# Editing an antibody against HI_0341

The starting design is an antibody Fv that lies across strands, loops and a helix of HI_0341, an uncharacterized protein from Haemophilus influenzae. All structures and binding effects here are computed, not measured, and may be mistaken.

Target: MSKSYNQRQRKKLHLAEFQELGFLVNFQFAEGTAIETVDETVDRFINEVIQPNGLAYEGSGYLHWEGLVCLEKIGKCDESHRETVKKWLETNGLQQIEVSELFDIWWEYPTKVE

Starting design: VH: QITLKESGPTLVKPTQTLTLTCTFSGFSRSLDKIGASWIRQPPGKALEWLASILFPNRKYNNPSLKSRLTVTKDTSKNQVVLTMTNMDPVDTATYYCARPDSKKRLRNAFDIWGQGTLVTVSS VL: DIQMTQSPSSLSTSVGDRVTITCRASQDIEILLAWYQQKPGKAPKLLIYAASRLESGVASRFSGSGSGTDFTFTISSLQPEDVATYFCQQNYSRLSTFGQGTKLEIK

Binder residues are marked HC (heavy chain) or LC (light chain), and unmarked residues are the target's. Numbering runs sequentially along each chain.

In CDR-H2, HC Phe55 and HC Pro56 cover a hydrophobic patch around Leu68 and Trp106. In CDR-H3, HC Arg105 pairs with Asp43, HC Leu106 rests against Ile35 and Tyr62, and HC Arg107 pairs with Glu66. The light chain adds contacts around Asp39, Tyr62 and His64. Each candidate is built from and compared with the reference, the best design so far.

## Arginine in place of HC Ser30, phenylalanine in place of HC Leu31, aspartate in place of HC Asn57

Of these, only HC Asn57 has a steady contact, with Trp106. Would the edits be a step backward? No, the prediction is more like standing still, and they are not kept. HC Arg30 forms a salt bridge with Glu72, perhaps offset by HC Asp32 approaching the like-charged Glu20.

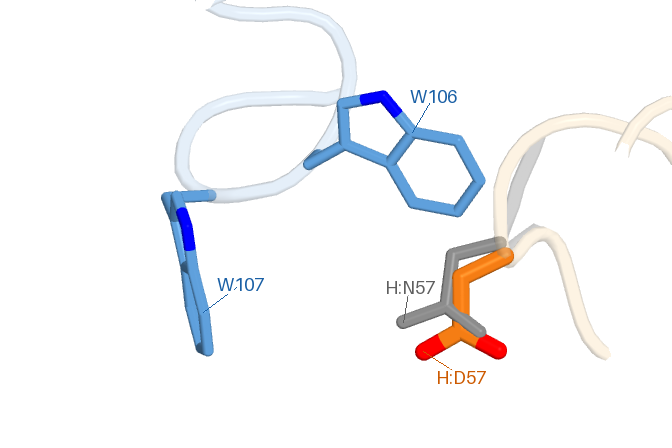
Aspartate (orange) in place of HC Asn57 (gray), beside target Trp106 and Trp107 (blue). These views use one predicted model apiece and draw its polar contacts as dashes; the text counts only contacts that most of the models share.

## Arginine in place of HC Gly35, glycine in place of HC Asp111

Neither old residue steadily touches the target. What does this pair do to binding? It weakens predicted binding and is dropped. HC Arg35 pairs with Glu58, but the binder shifts and HC Pro56 leaves Leu68. Glycine may loosen the base of CDR-H3.

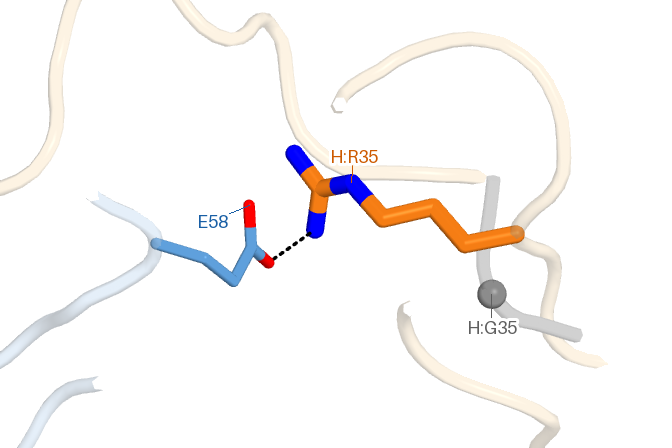
Arginine in place of HC Gly35, near Glu58.

## Arginine in place of HC Gly35, glycine in place of HC Asp111, proline in place of LC Leu95

LC Leu95 likewise has no steady contact. In which direction does this trio push binding? Downward in the model, so the reference stands. The Glu58 bridge forms again, but CDR-H2 loses packing against Leu68, Cys70 and Tyr109, which may outweigh it.

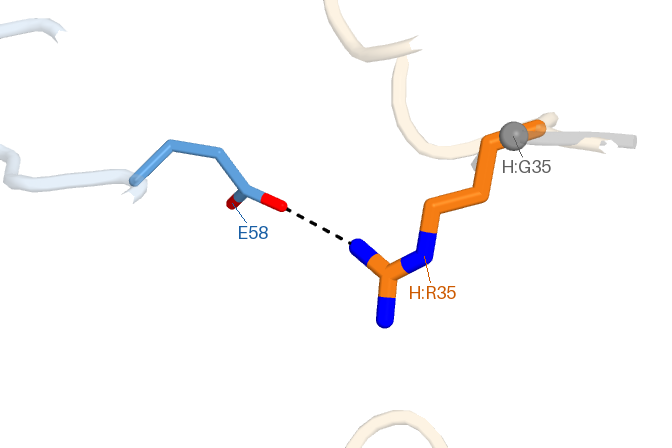
Glu58 with arginine in place of HC Gly35.

## Tyrosine in place of HC Leu106, lysine in place of LC Arg94

The leucine touches Ile35 and Tyr62, and the arginine pairs with Glu66. Would these edits set the binder back? No, predicted binding is about level, and the reference stays. The lysine keeps the bridge, while the tyrosine reaches Val42, Ile46 and Trp65 in a shifted pose. HC Arg105 leaves Trp65, suggesting a trade of contacts.

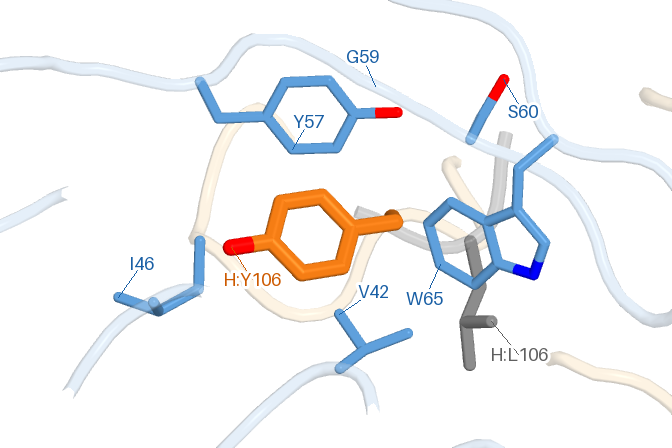
Tyrosine in place of HC Leu106 near Val42 and Trp65, with the old binder overlaid on the new pose.

## Aspartate in place of HC Leu106, tyrosine in place of LC Glu30, asparagine in place of LC Arg53

The leucine and arginine flank Ile35, the arginine pairs with Asp39, and the glutamate hydrogen-bonds to His64. What do the edits do to binding? They weaken it greatly in the prediction and are discarded. No reliable pose emerges, but adding an acid and removing a base near Asp39 plausibly causes repulsion.

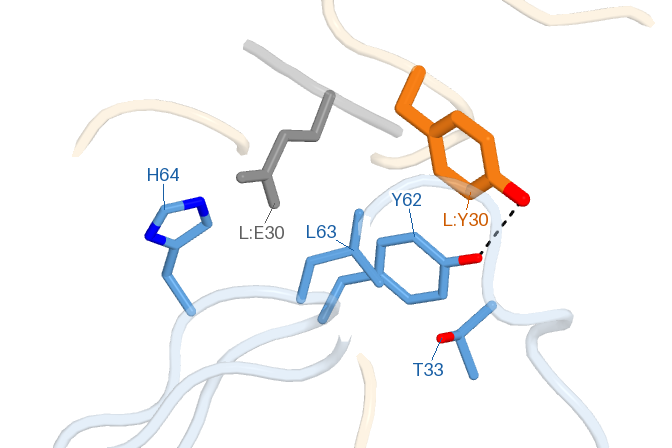
Tyrosine in place of LC Glu30, with Tyr62 and His64.

## Tryptophan in place of HC Pro56, tyrosines in place of LC Glu30 and LC Ile31

The proline nestles among Leu68, Ile105, Trp106 and Tyr109, while the LC residues meet His64 and Tyr62. Which way do the edits push binding? Sharply downward, as computed, and none is kept. The model cannot place this candidate with confidence; three bulky rings may crowd the interface.

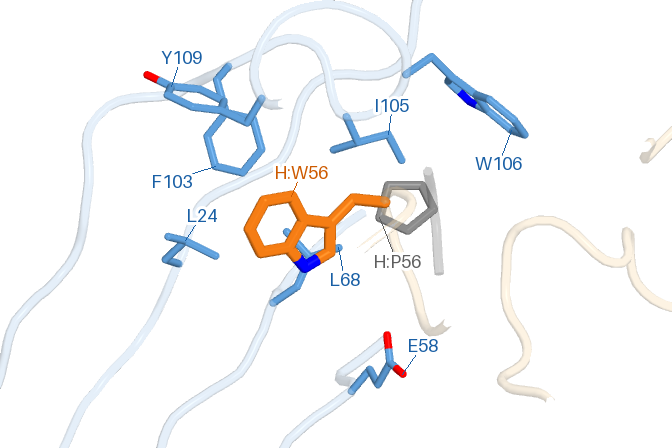
Tryptophan in place of HC Pro56, with Leu68, Trp106 and Tyr109.

## Tyrosine in place of HC Asp32, serine in place of LC Glu30, lysine in place of LC Arg94

The old residues contact Trp106, His64 and Glu66, respectively. Would this be a step backward? Yes, predicted binding worsens, and the reference holds. The tyrosine finds Ile74 and the lysine retains Glu66, but the serine only grazes Tyr62. Losing the His64 bond and HC Arg107's salt bridge may contribute.

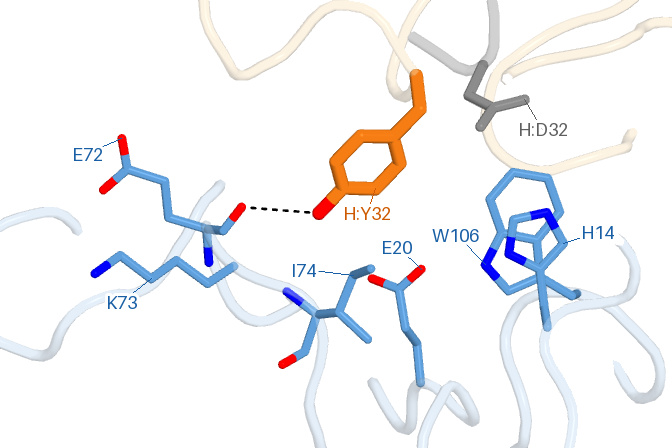
Tyrosine in place of HC Asp32, near Glu72, Ile74 and Trp106.

## Isoleucine in place of HC Leu106, aspartate in place of LC Glu30

The leucine meets Ile35 and Tyr62, and the glutamate bonds to His64. What do such conservative edits do to binding? They weaken it in the model and are set aside. The isoleucine loses Tyr62, and the aspartate touches Tyr62 but seems too short to reach His64.

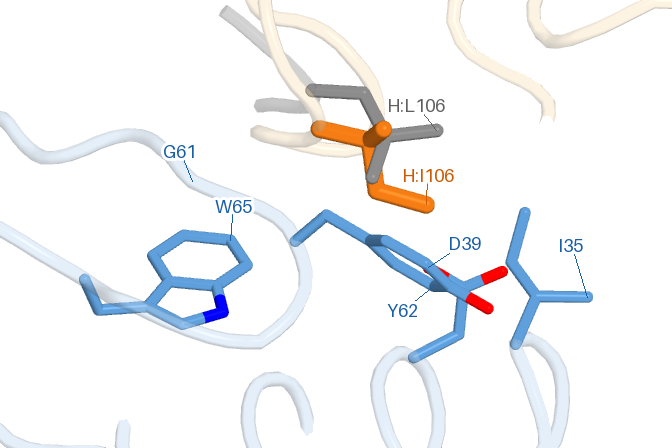
Isoleucine in place of HC Leu106, near Ile35 and Tyr62.

## Arginine in place of HC Ser30, tyrosine in place of HC Leu106, glycine in place of HC Arg107

The serine has no steady partner, the leucine touches Ile35 and Tyr62, and HC Arg107 engages Ser60, His64 and Glu66. In which direction do the edits push binding? Upward, by prediction, and this candidate becomes the reference.

HC Arg30 pairs with Glu20 and hydrogen-bonds to the backbone from Leu71 to Lys73. HC Tyr106 keeps the leucine's partners, adds Val38 and hydrogen-bonds to Asp39. Both edits appeared earlier without a gain, so their combination, or the room left by glycine, may matter.

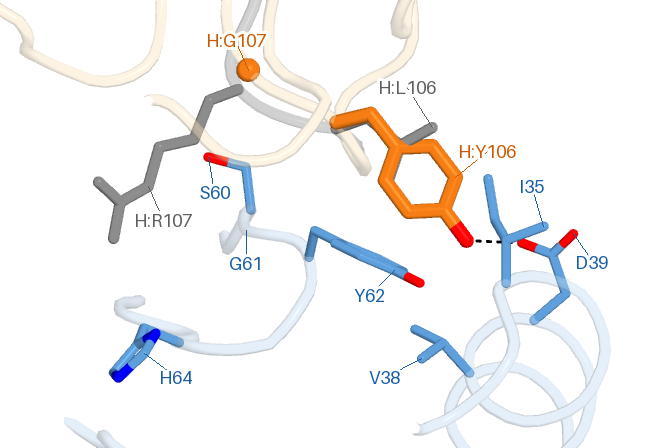
Tyrosine in place of HC Leu106 and glycine in place of HC Arg107, with Ile35, Asp39 and Tyr62.

## Methionine in place of HC Phe55, tryptophan in place of HC Arg58, phenylalanine in place of LC Glu30

HC Phe55 now touches Cys70, Ile105 and Trp106, the arginine meets Tyr109, and the glutamate bonds to Leu63 and His64. Would the binder lose ground? Yes, modelled binding worsens, and the edits are dropped. Methionine moves to Glu58 and Leu68, tryptophan retains Tyr109, and phenylalanine touches Tyr62. This packing apparently cannot replace the old ring contacts and hydrogen bonds.

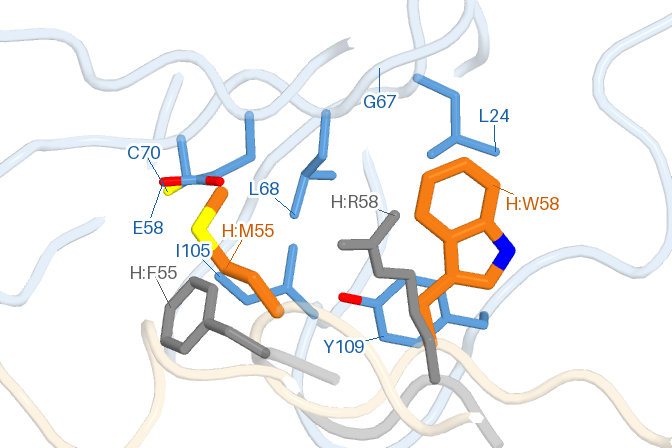
Methionine in place of HC Phe55 and tryptophan in place of HC Arg58, near Leu68 and Tyr109.

## Serine in place of HC Arg30, arginine in place of HC Gly107

HC Arg30 holds Glu20 and the Glu72 loop, while the glycine brushes Ser60 and Gly61. What does reverting both do to binding? It weakens predicted binding, so the reference stands. The pose moves, the serine has no steady contact, and HC Arg107 regains Glu66. HC Tyr106 alone thus appears insufficient for the full gain.

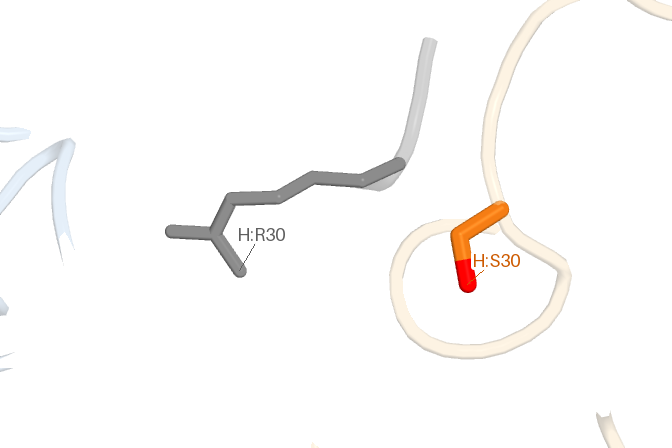
Serine in place of HC Arg30, with the old binder overlaid on the new pose.

## Methionine in place of HC Asn57, leucine in place of HC Arg105

The asparagine bonds to Trp106's backbone; the arginine bridges Asp39 and Asp43 and lies against Val42 and Trp65. Where do these edits push binding? Downward in the prediction, and neither is kept. Methionine still touches Trp106 and leucine Trp65, but the lost hydrogen bond and salt bridges are the likely cost.

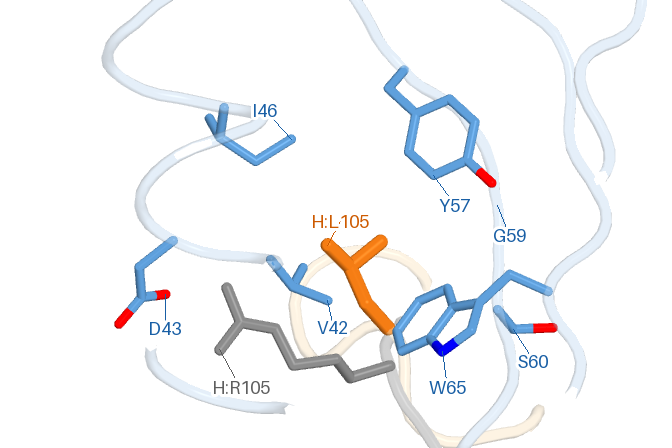
Leucine in place of HC Arg105, near Asp43, Ile46 and Trp65.

## Isoleucine in place of HC Lys103, histidine in place of HC Arg105, arginine in place of LC Glu30

The lysine has no steady contact, HC Arg105 holds the helix's aspartates, and the glutamate bonds to Leu63 and His64. Would this be a step backward? No, computed binding hardly moves, and the reference remains. The histidine disengages, but the isoleucine packs against Tyr57 and Trp65 and shares a backbone hydrogen bond with Gly59, while LC Arg30 pairs with Glu31. These gains may compensate.

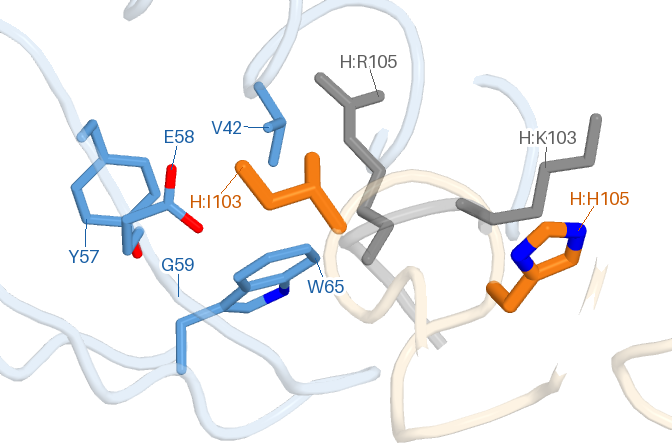
Histidine in place of HC Arg105 and isoleucine in place of HC Lys103 near Gly59 and Trp65, with the old binder overlaid on the new pose.

## Valine in place of HC Phe55, proline in place of HC Asn57, histidine in place of HC Tyr106

The first two old residues touch Trp106, and the tyrosine spans the helix and Tyr62. What do the edits do to binding? They weaken it, as modelled, and are discarded. Proline retains Trp106, valine reaches only Glu58, and histidine bonds to Asp39 but loses Val38 and Tyr62. The smaller side chains probably bury too little surface.

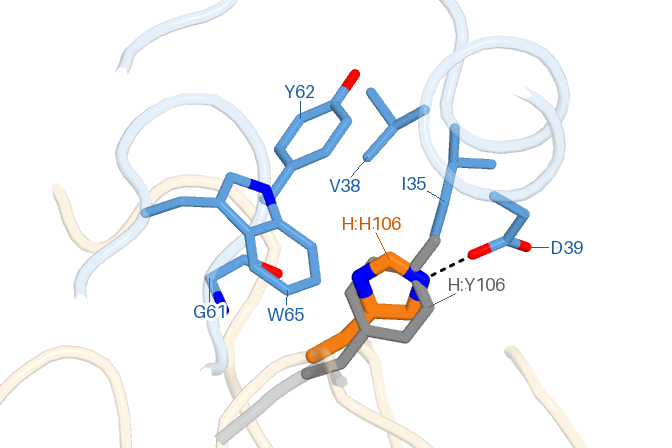
Histidine in place of HC Tyr106, near Ile35, Asp39 and Gly61.

## Tryptophan in place of HC Phe55, phenylalanine in place of LC Glu30, valine in place of LC Arg53

The old residues engage the Trp106 patch, the His64 loop and Asp39, respectively. In which direction is binding pushed? Steeply downward by prediction, leaving the reference in place. With no dependable pose, crowding and lost polar bonds are only possible explanations.

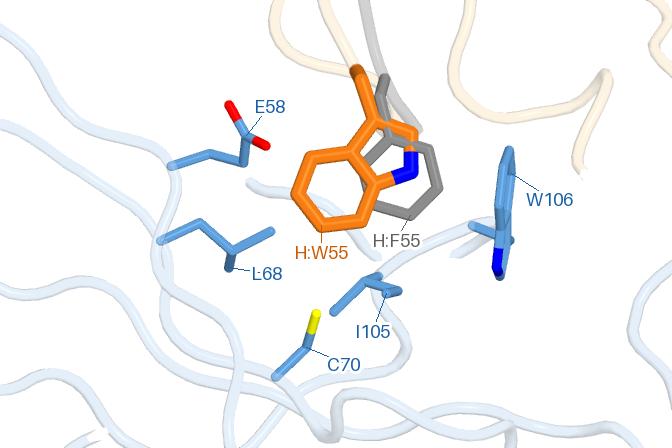
Tryptophan in place of HC Phe55, with Cys70, Ile105 and Trp106.

## Tyrosines in place of HC Asn57 and HC Arg105

The asparagine bonds to Trp106, and the arginine bridges Asp39 and Asp43. Would two tyrosines set the binder back? Yes, expected binding worsens, and both are dropped. They pack against Trp106 and Trp65, respectively, but the pose shifts and HC Arg30 loses Glu20. A neutral ring seems a poor substitute for charge beside the acidic helix.

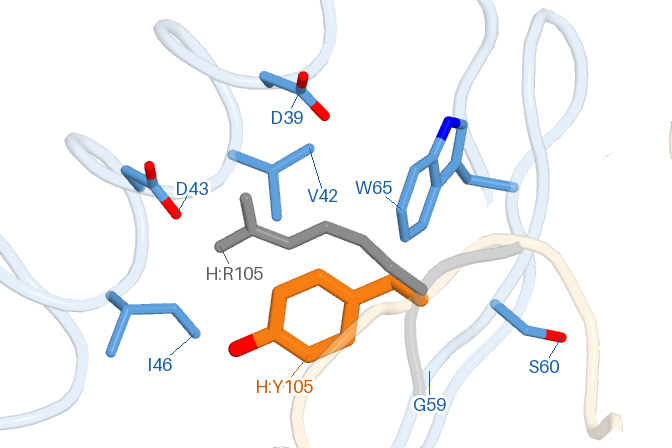
Tyrosine in place of HC Arg105, near Asp39, Asp43 and Trp65.

## Leucine in place of HC Phe55, tyrosine in place of LC Glu30, valine in place of LC Ile31

The phenylalanine covers the Trp106 patch, the glutamate bonds to the His64 loop, and the isoleucine touches Ile35 and Tyr62. What happens to binding? It weakens in the model, so the reference holds. In a shifted pose, leucine misses Ile105 and Trp106, tyrosine keeps only Tyr62, and valine scarcely reaches Ile35. Any of these losses could contribute.

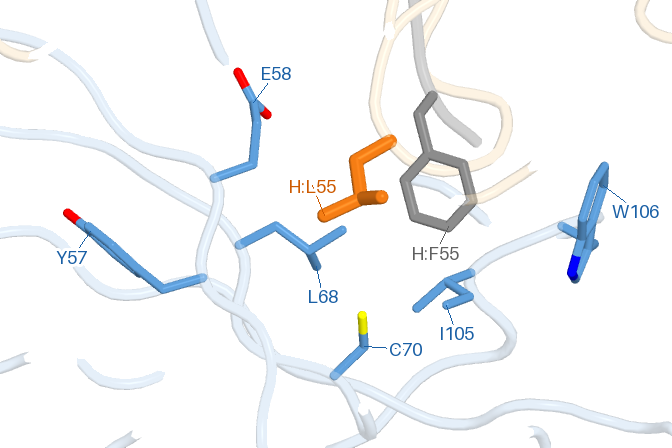
Leucine in place of HC Phe55, near Glu58, Cys70 and Trp106.

## Phenylalanine in place of HC Leu31, arginine in place of HC Gly35, lysine in place of LC Arg94

The leucine skims Ala56, Glu58 and Glu72, the glycine has no steady partner, and LC Arg94 pairs with Glu66. Which way do these edits push binding? Upward, as computed, giving a new reference.

Of the new residues, only HC Arg35 makes a steady contact, a salt bridge with Glu58. It is a plausible contributor, though never tested alone. Its earlier setbacks may reflect the accompanying HC Gly111 or the different reference.

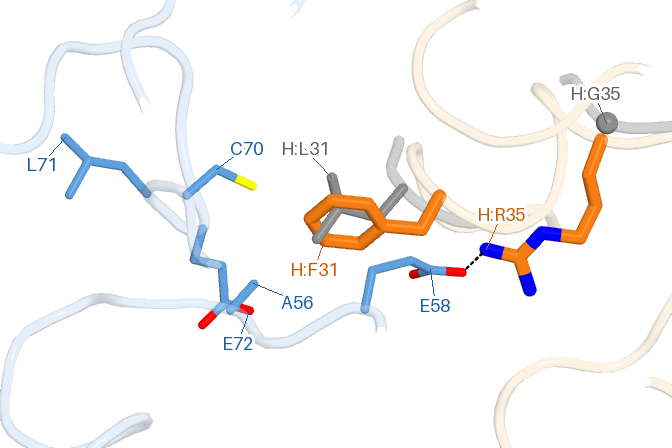
Phenylalanine in place of HC Leu31 and arginine in place of HC Gly35, near Glu58 and Glu72.

## Alanine in place of HC Ile34, aspartate in place of HC Asn57

The isoleucine has no steady contact, and the asparagine rests on Trp106. Would this be a step backward? No, it is a slight predicted step forward, and both edits are kept. Their partners are unchanged, while HC Arg30 gains Ile74. The contacts do not clearly explain the difference.

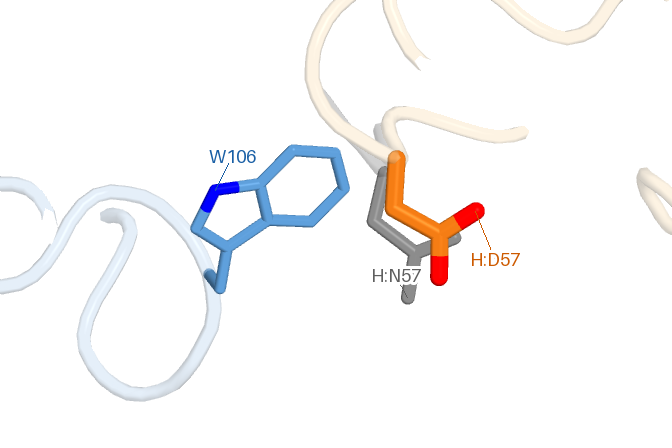
Aspartate in place of HC Asn57, beside Trp106.

## The resulting design and what the target wants

This last candidate is the best overall, with predicted binding far better than the start's. It carries HC Arg30, HC Phe31, HC Ala34, HC Arg35, HC Asp57, HC Tyr106, HC Gly107 and LC Lys94.

Final design: VH: QITLKESGPTLVKPTQTLTLTCTFSGFSRRFDKARASWIRQPPGKALEWLASILFPDRKYNNPSLKSRLTVTKDTSKNQVVLTMTNMDPVDTATYYCARPDSKKRYGNAFDIWGQGTLVTVSS VL: DIQMTQSPSSLSTSVGDRVTITCRASQDIEILLAWYQQKPGKAPKLLIYAASRLESGVASRFSGSGSGTDFTFTISSLQPEDVATYFCQQNYSKLSTFGQGTKLEIK

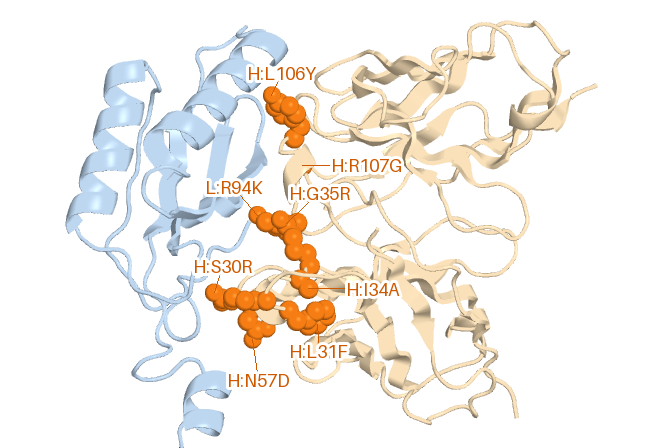
The final complex, with the target pale blue, the binder pale orange and side chains that differ from the start as orange spheres.

The predictions favor arginines facing the target's acids: HC Arg30 at Glu20, HC Arg35 at Glu58, HC Arg105 at Asp39 and Asp43, and LC Arg53 at Asp39. Bridges to Glu66 appear dispensable. They also favor closely fitted packing, with HC Phe55 and HC Pro56 on the Trp106 patch and LC Ile31 against Ile35 and Tyr62. HC Tyr106 offers the helix both a ring and a hydrogen bond, and LC Glu30 has the reach to bond with the His64 loop.

Because edits came in groups, the cautions are tentative. The predictions disfavor resizing HC Phe55, putting glycine in place of HC Asp111, and removing HC Arg105's charge without compensating contacts. They most disfavor an aromatic ring in place of LC Glu30 combined with a bulkier residue in place of LC Ile31 or the loss of LC Arg53.